The target was RelE, an addiction module toxin from the Parcubacteria group; the sequence shown may be one domain of the protein. The binder was an antibody Fv, numbered sequentially along each chain.

Target: MRKIFPTGTFCRDVKRIVRRKRDISALYEIIEYLRIGKDIRLTSRPHKLQGKYEGCWECHIESDWILVWEYEDGGIVLARTGSHADLFE

Starting design: VH: EVQLVQSGAEVKKPGESLRISCKGSGYDFTRYYISWVRQMPGKGLEWMGRIYPKNSDTNYSPSFQGHVTLSADKSISTAYLQWSSLKASDTAIYYCARSFPRIPSLFLSWGQGTLVTVSS VL: DIQMTQSPSSLSASVGDRVTITCRASQSEDNSLNWYQQKPGKAPKLLIYAADFLQSGVPSRFSGRLSGTDFTLTISSLQPEDFATYYCQQYYNNIITFGQGTKVEIK

Predicted structure:
Amino acid sequence: MRKIFPTGTFCRDVKRIVRRKRDISALYEIIEYLRIGKDIRLTSRPHKLQGKYEGCWECHIESDWILVWEYEDGGIVLARTGSHADLFE
Amino acid sequence: EVQLVQSGAEVKKPGESLRISCKGSGYDFTRYYISWVRQMPGKGLEWMGRIYPKNSDTNYSPSFQGHVTLSADKSISTAYLQWSSLKASDTAIYYCARSFPRIPSLFLSWGQGTLVTVSS
Amino acid sequence: DIQMTQSPSSLSASVGDRVTITCRASQSEDNSLNWYQQKPGKAPKLLIYAADFLQSGVPSRFSGRLSGTDFTLTISSLQPEDFATYYCQQYYNNIITFGQGTKVEIK
Repeated sequence: MRKIFPTGTFCRDVKRIVRRKRDISALYEIIEYLRIGKDIRLTSRPHKLQGKYEGCWECHIESDWILVWEYEDGGIVLARTGSHADLFE
Repeated sequence: EVQLVQSGAEVKKPGESLRISCKGSGYDFTRYYISWVRQMPGKGLEWMGRIYPKNSDTNYSPSFQGHVTLSADKSISTAYLQWSSLKASDTAIYYCARSFPRIPSLFLSWGQGTLVTVSS
Repeated sequence: DIQMTQSPSSLSASVGDRVTITCRASQSEDNSLNWYQQKPGKAPKLLIYAADFLQSGVPSRFSGRLSGTDFTLTISSLQPEDFATYYCQQYYNNIITFGQGTKVEIK
């Protein structure tokens, strides 16, 4: 199992998602799968990012809702979550 | 198994130069920040600055900008803290600490500390 | 300089007591709010990260909480091995800042 390290930006992103009344349980389910190493390829289509988030992975939680994370020694750093527009401005 | 091993204690006179080292092992040295933290005798912790060894990018605390130089030699997994001219007020213990690039303040691992004594 | 105001600067308590240490962050927008423990002659050690996440190997009697600008560390039942100095820490605008420290004495 991997440790979870949320960034300050990720925490603010979650607050935004909650304000928009989206069900954050879907997000937490995917984070749990990442924590335990469960395969998410069929449900969430993970892929590596380039550019601004080089070194990070992205997957889909729901329509127009993505999770961005990075694997690091000792765990998973949760970088961002939200719509593509919110994250890439 | 992650270890940060610092160079030994130093006794110096004012005006002398000094470079102390922090050698990382058990992880990819180039992918993590190394920060330096000063602790003066009987005082608290003060962040001095950090370096990203992959590209030598540095950020200094305003209090230490221009007073010290941070560098790294990634071929030997070693970060350095350097003074060109020591002052008696530089007497302290200096720690190195490792953190994720995306969470620079999260000091996951610490070196054992290097005591630097500067006296006439 | 960005500052964290940590209180109290020192305290004495008995084994089994509930102890609370408070930091007030001067700026908190992009903060990672962390707690470190330092025993005499030793390097600091991470206890709490991201305000309330417990580091691996840290006893469950330690907890963190963020309420507004107040960042607190609580030890629910103080043990003899908890004699140490505790530092809060924030990250804001590329600057890392420690609180002044709280020295905890048993008895």

The site on RelE comprised strand residues (K3 to P6, E70, E72, V77 and A79), helix residues (G8, C11, R12 and K15) and nearby loops that included T7, E54, C56 and D73. All structures and outcomes came from structure prediction, and real binding may differ. Each mutant was compared with the baseline, the best design up to that point.

## Light-chain D30T

D30T was predicted to leave binding about the same. The CDR-L1 aspartate had formed a salt bridge with target R12, whereas threonine made no lasting contact. That charge pair appeared dispensable, and the starting design remained the baseline.

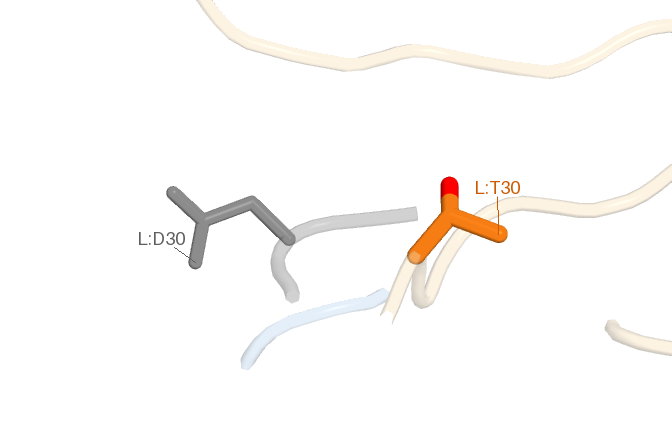
Light-chain D30T, with the old binder overlaid on the new pose, the old side chain gray and the new one orange; target residues, blue in other close-ups, were too distant to draw. Throughout, dashed lines are the polar contacts of just the one model drawn; a bond that most other predictions lack is treated as absent in the text.

## Heavy-chain Y27L

Predicted binding changed little with Y27L, and it was not kept. The CDR-H1 tyrosine had only grazed target D73, and leucine made no consistent contact. Heavy-chain Y32 lost its contacts with target E72 and D73, while heavy-chain R31 gained a hydrogen bond to the target Y71 backbone.

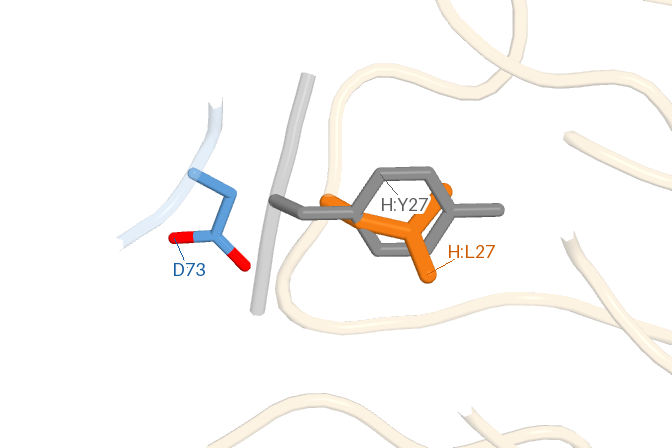
Heavy-chain Y27L beside target D73.

## Heavy-chain R102L

R102L was predicted to diminish binding sharply and was discarded. The CDR-H3 arginine had lain against target C56 and V77 and formed a salt bridge with E70. With leucine, the complex could not be modelled reliably. The position probably needed arginine's reach and charged tip, both of which leucine lacks.

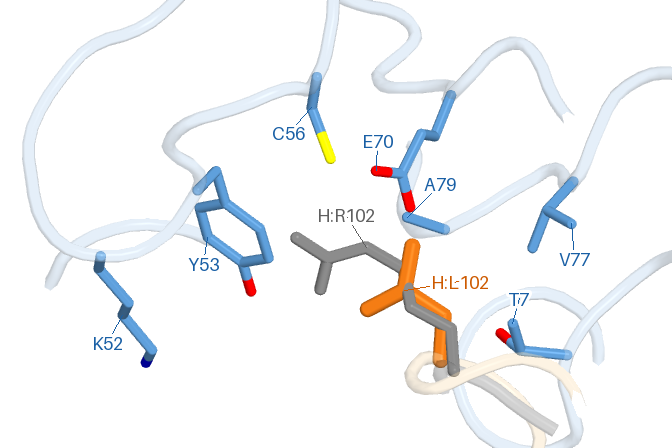
Heavy-chain R102L with target C56, E70, V77 and their neighbors.

## Heavy-chain R98I

R98I had no clear effect on predicted binding, so the baseline stood. Isoleucine at the base of CDR-H3 gave up the salt bridge to target D73, and heavy-chain Y32 again lost its contacts with target E72 and D73. These polar interactions seemed to contribute little overall.

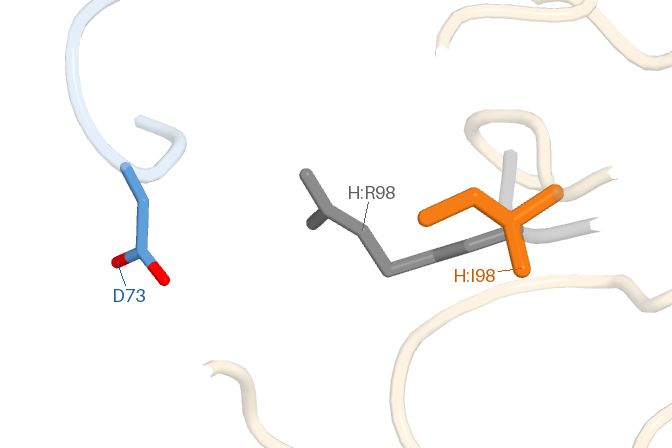
Heavy-chain R98I beside target D73.

## Heavy-chain P101R

P101R was predicted to boost binding and became the baseline. The CDR-H3 proline had made no lasting contact, whereas arginine hydrogen-bonded to the backbone of target E54. Heavy-chain Y32 lost its bond to the target D73 backbone. The gain may have come from the new bond and from placing a positive charge near target E54, E70 and E72.

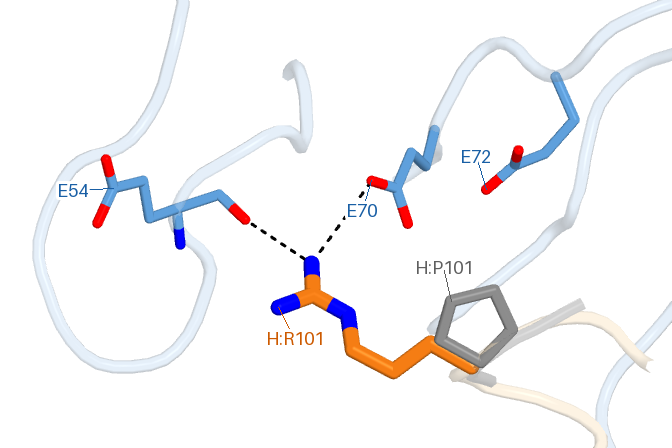
Heavy-chain P101R with target E54, E70 and E72.

## Light-chain Q55E

With Q55E, predicted binding stayed level, and the replacement was not retained. The CDR-L2 glutamine had brushed target K3 and F5, and glutamate formed a salt bridge with K3. However, light-chain Y49 and the light-chain L54 backbone both lost contact with that lysine, which may have offset the new charge pair.

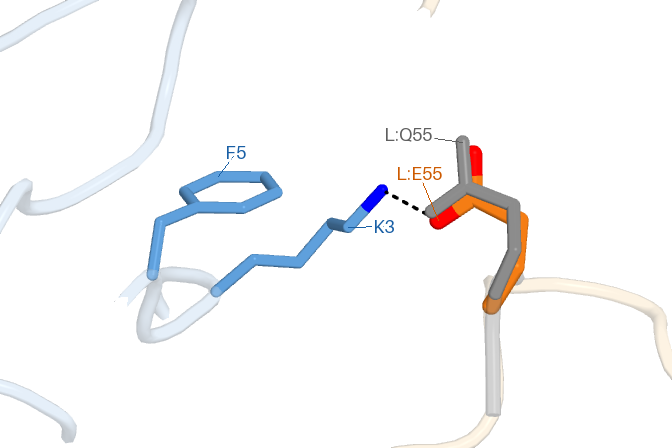
Light-chain Q55E with target K3 and F5.

## Heavy-chain I103S

A large drop in predicted binding followed I103S, which was discarded. The CDR-H3 isoleucine had covered target F5, T7 and V77, and the serine mutant gave no dependable model of the complex. A small polar side chain presumably could not fill this mostly hydrophobic patch.

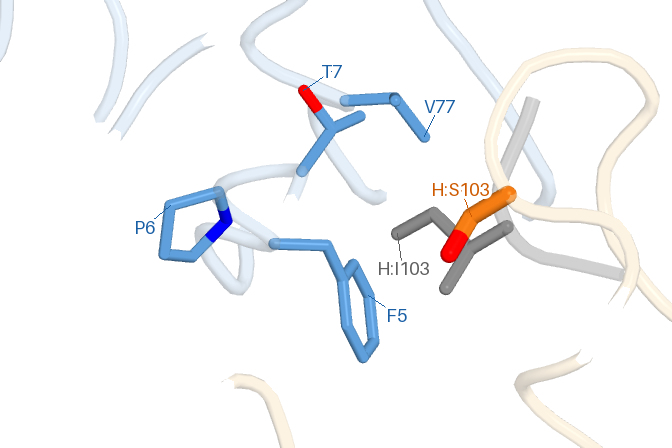
Heavy-chain I103S with target F5, P6, T7 and V77.

## Heavy-chain F100A

F100A was predicted to diminish binding greatly and was not kept. The CDR-H3 phenylalanine had rested against target F5, E72 and V77. With only a methyl group in its place, the binder could not be positioned with confidence. The ring probably supplied essential nonpolar packing on the same patch as heavy-chain I103.

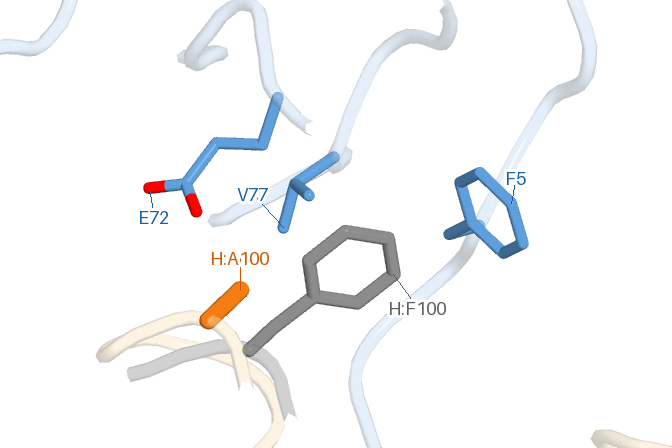
Heavy-chain F100A with target F5, E72 and V77.

## Light-chain L54K

Predicted binding was essentially unchanged by L54K, and the baseline stayed. This CDR-L2 position had hydrogen-bonded to target K3 through its backbone, and with lysine it made no persistent contact. The bond appeared to be of minor importance.

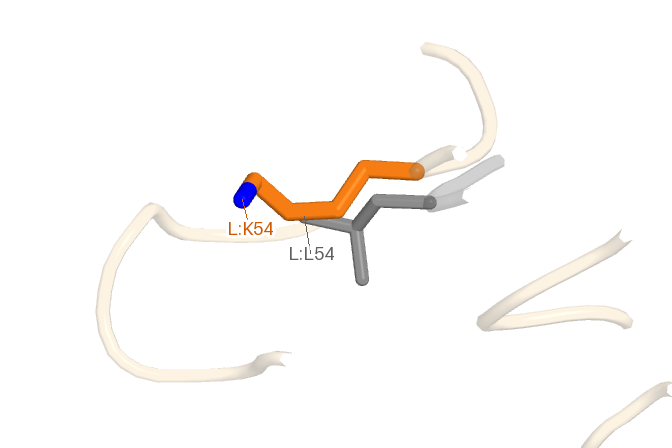
Light-chain L54K, with no target residue near enough to draw.

## Light-chain A50I

A50I was predicted to diminish binding and was dropped. The CDR-L2 alanine had lightly touched target P6, but isoleucine found no stable contact. Light-chain D30, N31 and Y49 lost contacts with target R12, C11 and K3, respectively. Heavy-chain Y32 regained its bond to the target D73 backbone, and light-chain L54 met target I4. Isoleucine, which branches close to the backbone, may have nudged the light chain out of position.

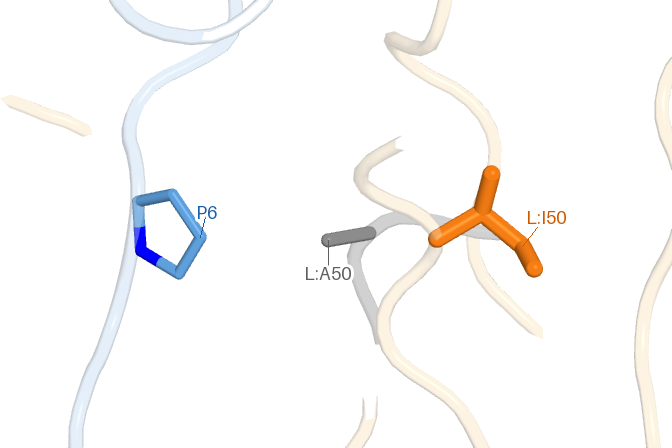
Light-chain A50I beside target P6.

## Light-chain A50F

A50F left predicted binding about where it was and was not adopted. Unlike alanine, the ring reached across target P6, T7 and C11, and heavy-chain F100 gained contact with target D73. Heavy-chain R102, however, lost its packing against target C56 and a hydrogen bond to the E54 backbone, so gains and losses may have cancelled. Tolerance of the larger ring suggested that isoleucine's problem had been shape rather than size.

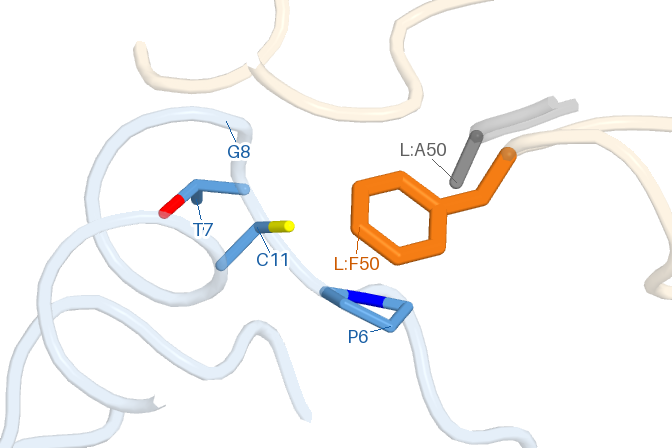
Light-chain A50F with target P6, T7, G8 and C11.

## Light-chain Y92D

Y92D was predicted to boost binding and joined heavy-chain P101R in the baseline. Neither tyrosine nor aspartate at this CDR-L3 position made lasting contact with the target, so the contacts did not explain the gain. An indirect effect on loop shape or electrostatics was possible.

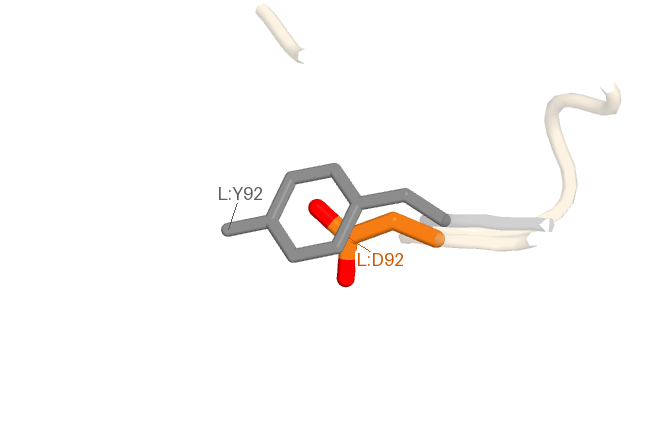
Light-chain Y92D, with no target residue near enough to draw.

## Heavy-chain I103L

The conservative replacement I103L was predicted to diminish binding and was set aside. Leucine still met target F5, T7 and V77. Elsewhere, heavy-chain Y32 gained packing against target D73, and light-chain D30 lost contact with target G8. Together with the serine mutant, this suggested that hydrophobic bulk mattered most, but that isoleucine's branching fitted the patch better than leucine's.

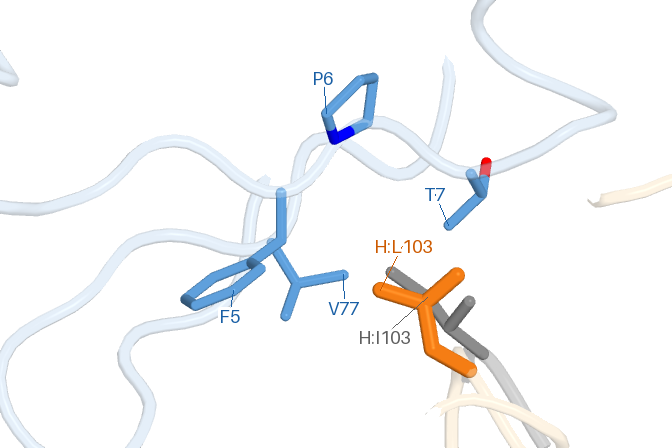
Heavy-chain I103L with target F5, P6, T7 and V77.

## Heavy-chain R102Y

R102Y was also predicted to diminish binding and was not kept. Tyrosine lay against target C56 and E70, but the E70 salt bridge, the bond to the E54 backbone and the V77 contact were gone. Heavy-chain F100 gained contact with target D73. The long ring probably preserved enough packing to fare better than leucine, without making up for arginine's charge.

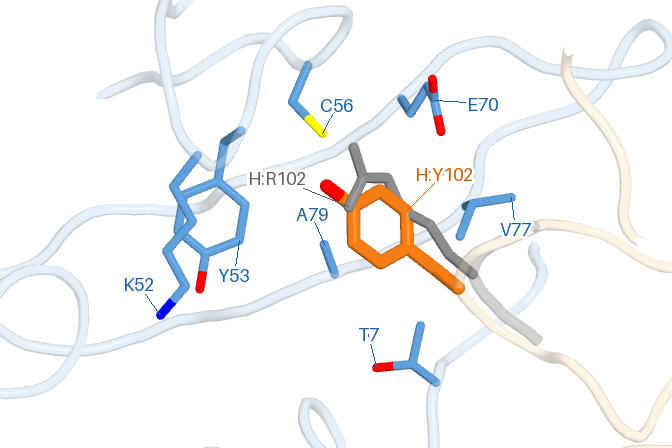
Heavy-chain R102Y with target C56, E70, V77 and their neighbors.

## Light-chain S32A

Predicted binding fell with S32A, so serine stayed. Both residues at this CDR-L1 position only skimmed target G8, and the contacts offered no explanation. The hydroxyl may have helped support the loop.

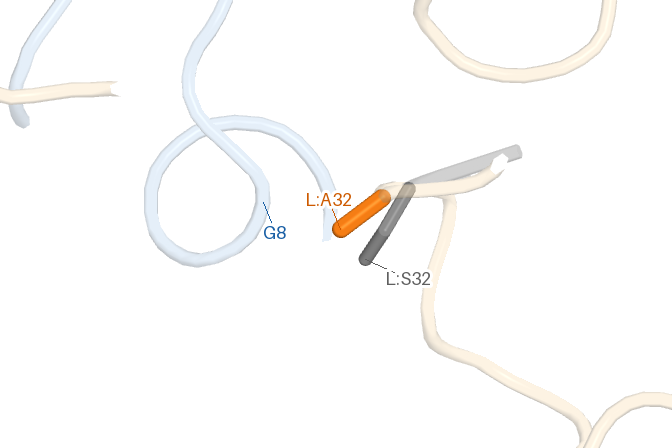
Light-chain S32A beside target G8.

## Heavy-chain Y32N

Y32N was predicted to boost binding and was added to the baseline. The CDR-H1 tyrosine had hydrogen-bonded to target E72, which asparagine only grazed. Heavy-chain F100 gained contact with target D73, while heavy-chain R102 lost its bond to the target E54 backbone. The smaller residue may have let CDR-H3 settle better, although the same F100 contact had appeared in mutants that did not improve.

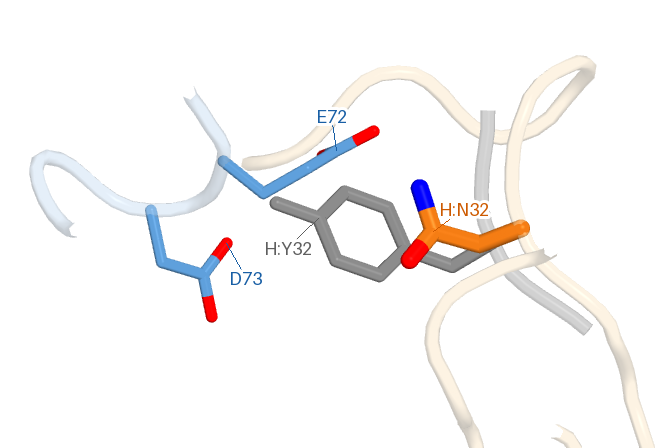
Heavy-chain Y32N with target E72 and D73.

## Light-chain N31Y

N31Y was predicted to diminish binding and was discarded. The CDR-L1 asparagine had rested against target C11, and tyrosine extended that contact to K15. Heavy-chain R102 regained its bond to the target E54 backbone but lost contact with V77. Extra bulk against the helix may have shifted the binder at the expense of central packing.

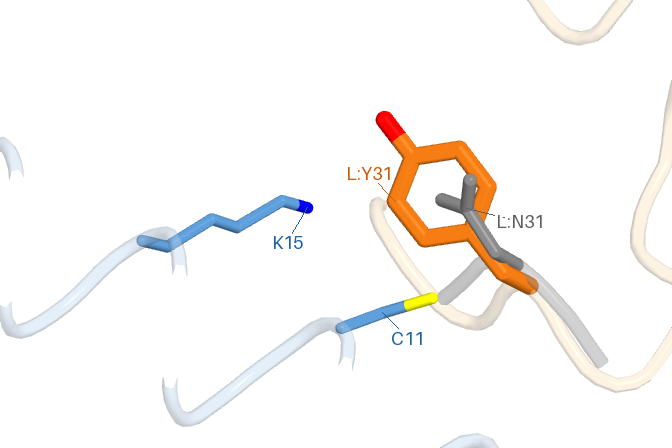
Light-chain N31Y with target C11 and K15.

## Heavy-chain F100R

F100R was predicted to diminish binding severely and was not retained. Phenylalanine had contacted target F5, E72, D73 and V77, and the arginine mutant yielded no reliable complex. Despite the acidic neighbors, a positive charge did not substitute for the ring. As with alanine, the likely cause was lost hydrophobic packing against target F5 and V77.

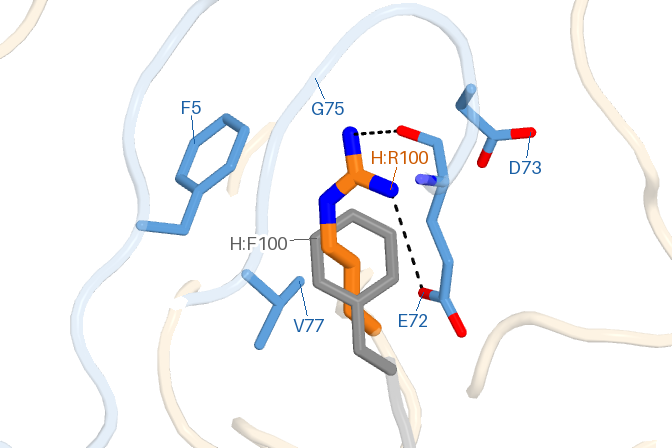
Heavy-chain F100R with target F5, E72, D73, G75 and V77.

## Final design

The best design carried heavy-chain Y32N+P101R and light-chain Y92D. It was predicted to bind far better than the starting design, and its interface was modelled with confidence.

Final design: VH: EVQLVQSGAEVKKPGESLRISCKGSGYDFTRNYISWVRQMPGKGLEWMGRIYPKNSDTNYSPSFQGHVTLSADKSISTAYLQWSSLKASDTAIYYCARSFRRIPSLFLSWGQGTLVTVSS VL: DIQMTQSPSSLSASVGDRVTITCRASQSEDNSLNWYQQKPGKAPKLLIYAADFLQSGVPSRFSGRLSGTDFTLTISSLQPEDFATYYCQQYDNNIITFGQGTKVEIK

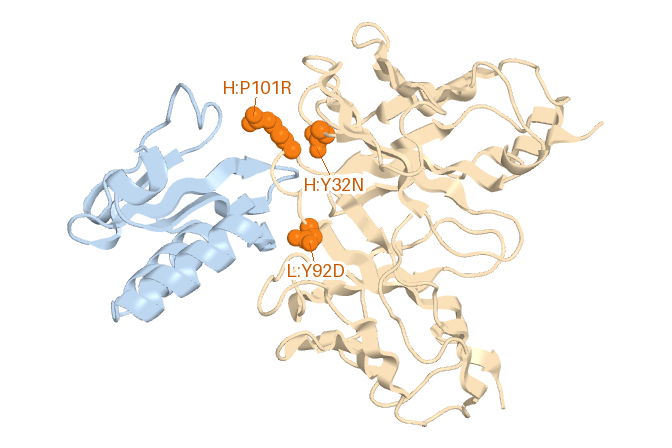
The final complex, with RelE pale blue, the binder pale orange and the replaced side chains as orange spheres.

## What the predictions favored

The predictions favored a CDR-H3 that covered target F5 and V77, with an aromatic ring at heavy-chain F100, isoleucine's branched shape at I103, and a long, positive side chain at R102 to reach target E70. Every replacement tried at these positions diminished predicted binding. Heavy-chain L106 and L108 and light-chain Y49 also surrounded target F5, but were not varied.

Around this core, the predictions favored arginine at heavy-chain position 101 and the smaller asparagine at heavy-chain position 32. In the light chain, they favored aspartate at position 92 and keeping N31 and S32. Salt bridges to target R12, D73 and K3 made little predicted difference, and added packing did not by itself help. The changes to avoid were shrinking or charging the hydrophobic core, removing the charge of heavy-chain R102, and placing isoleucine at light-chain position 50 or tyrosine at light-chain position 31.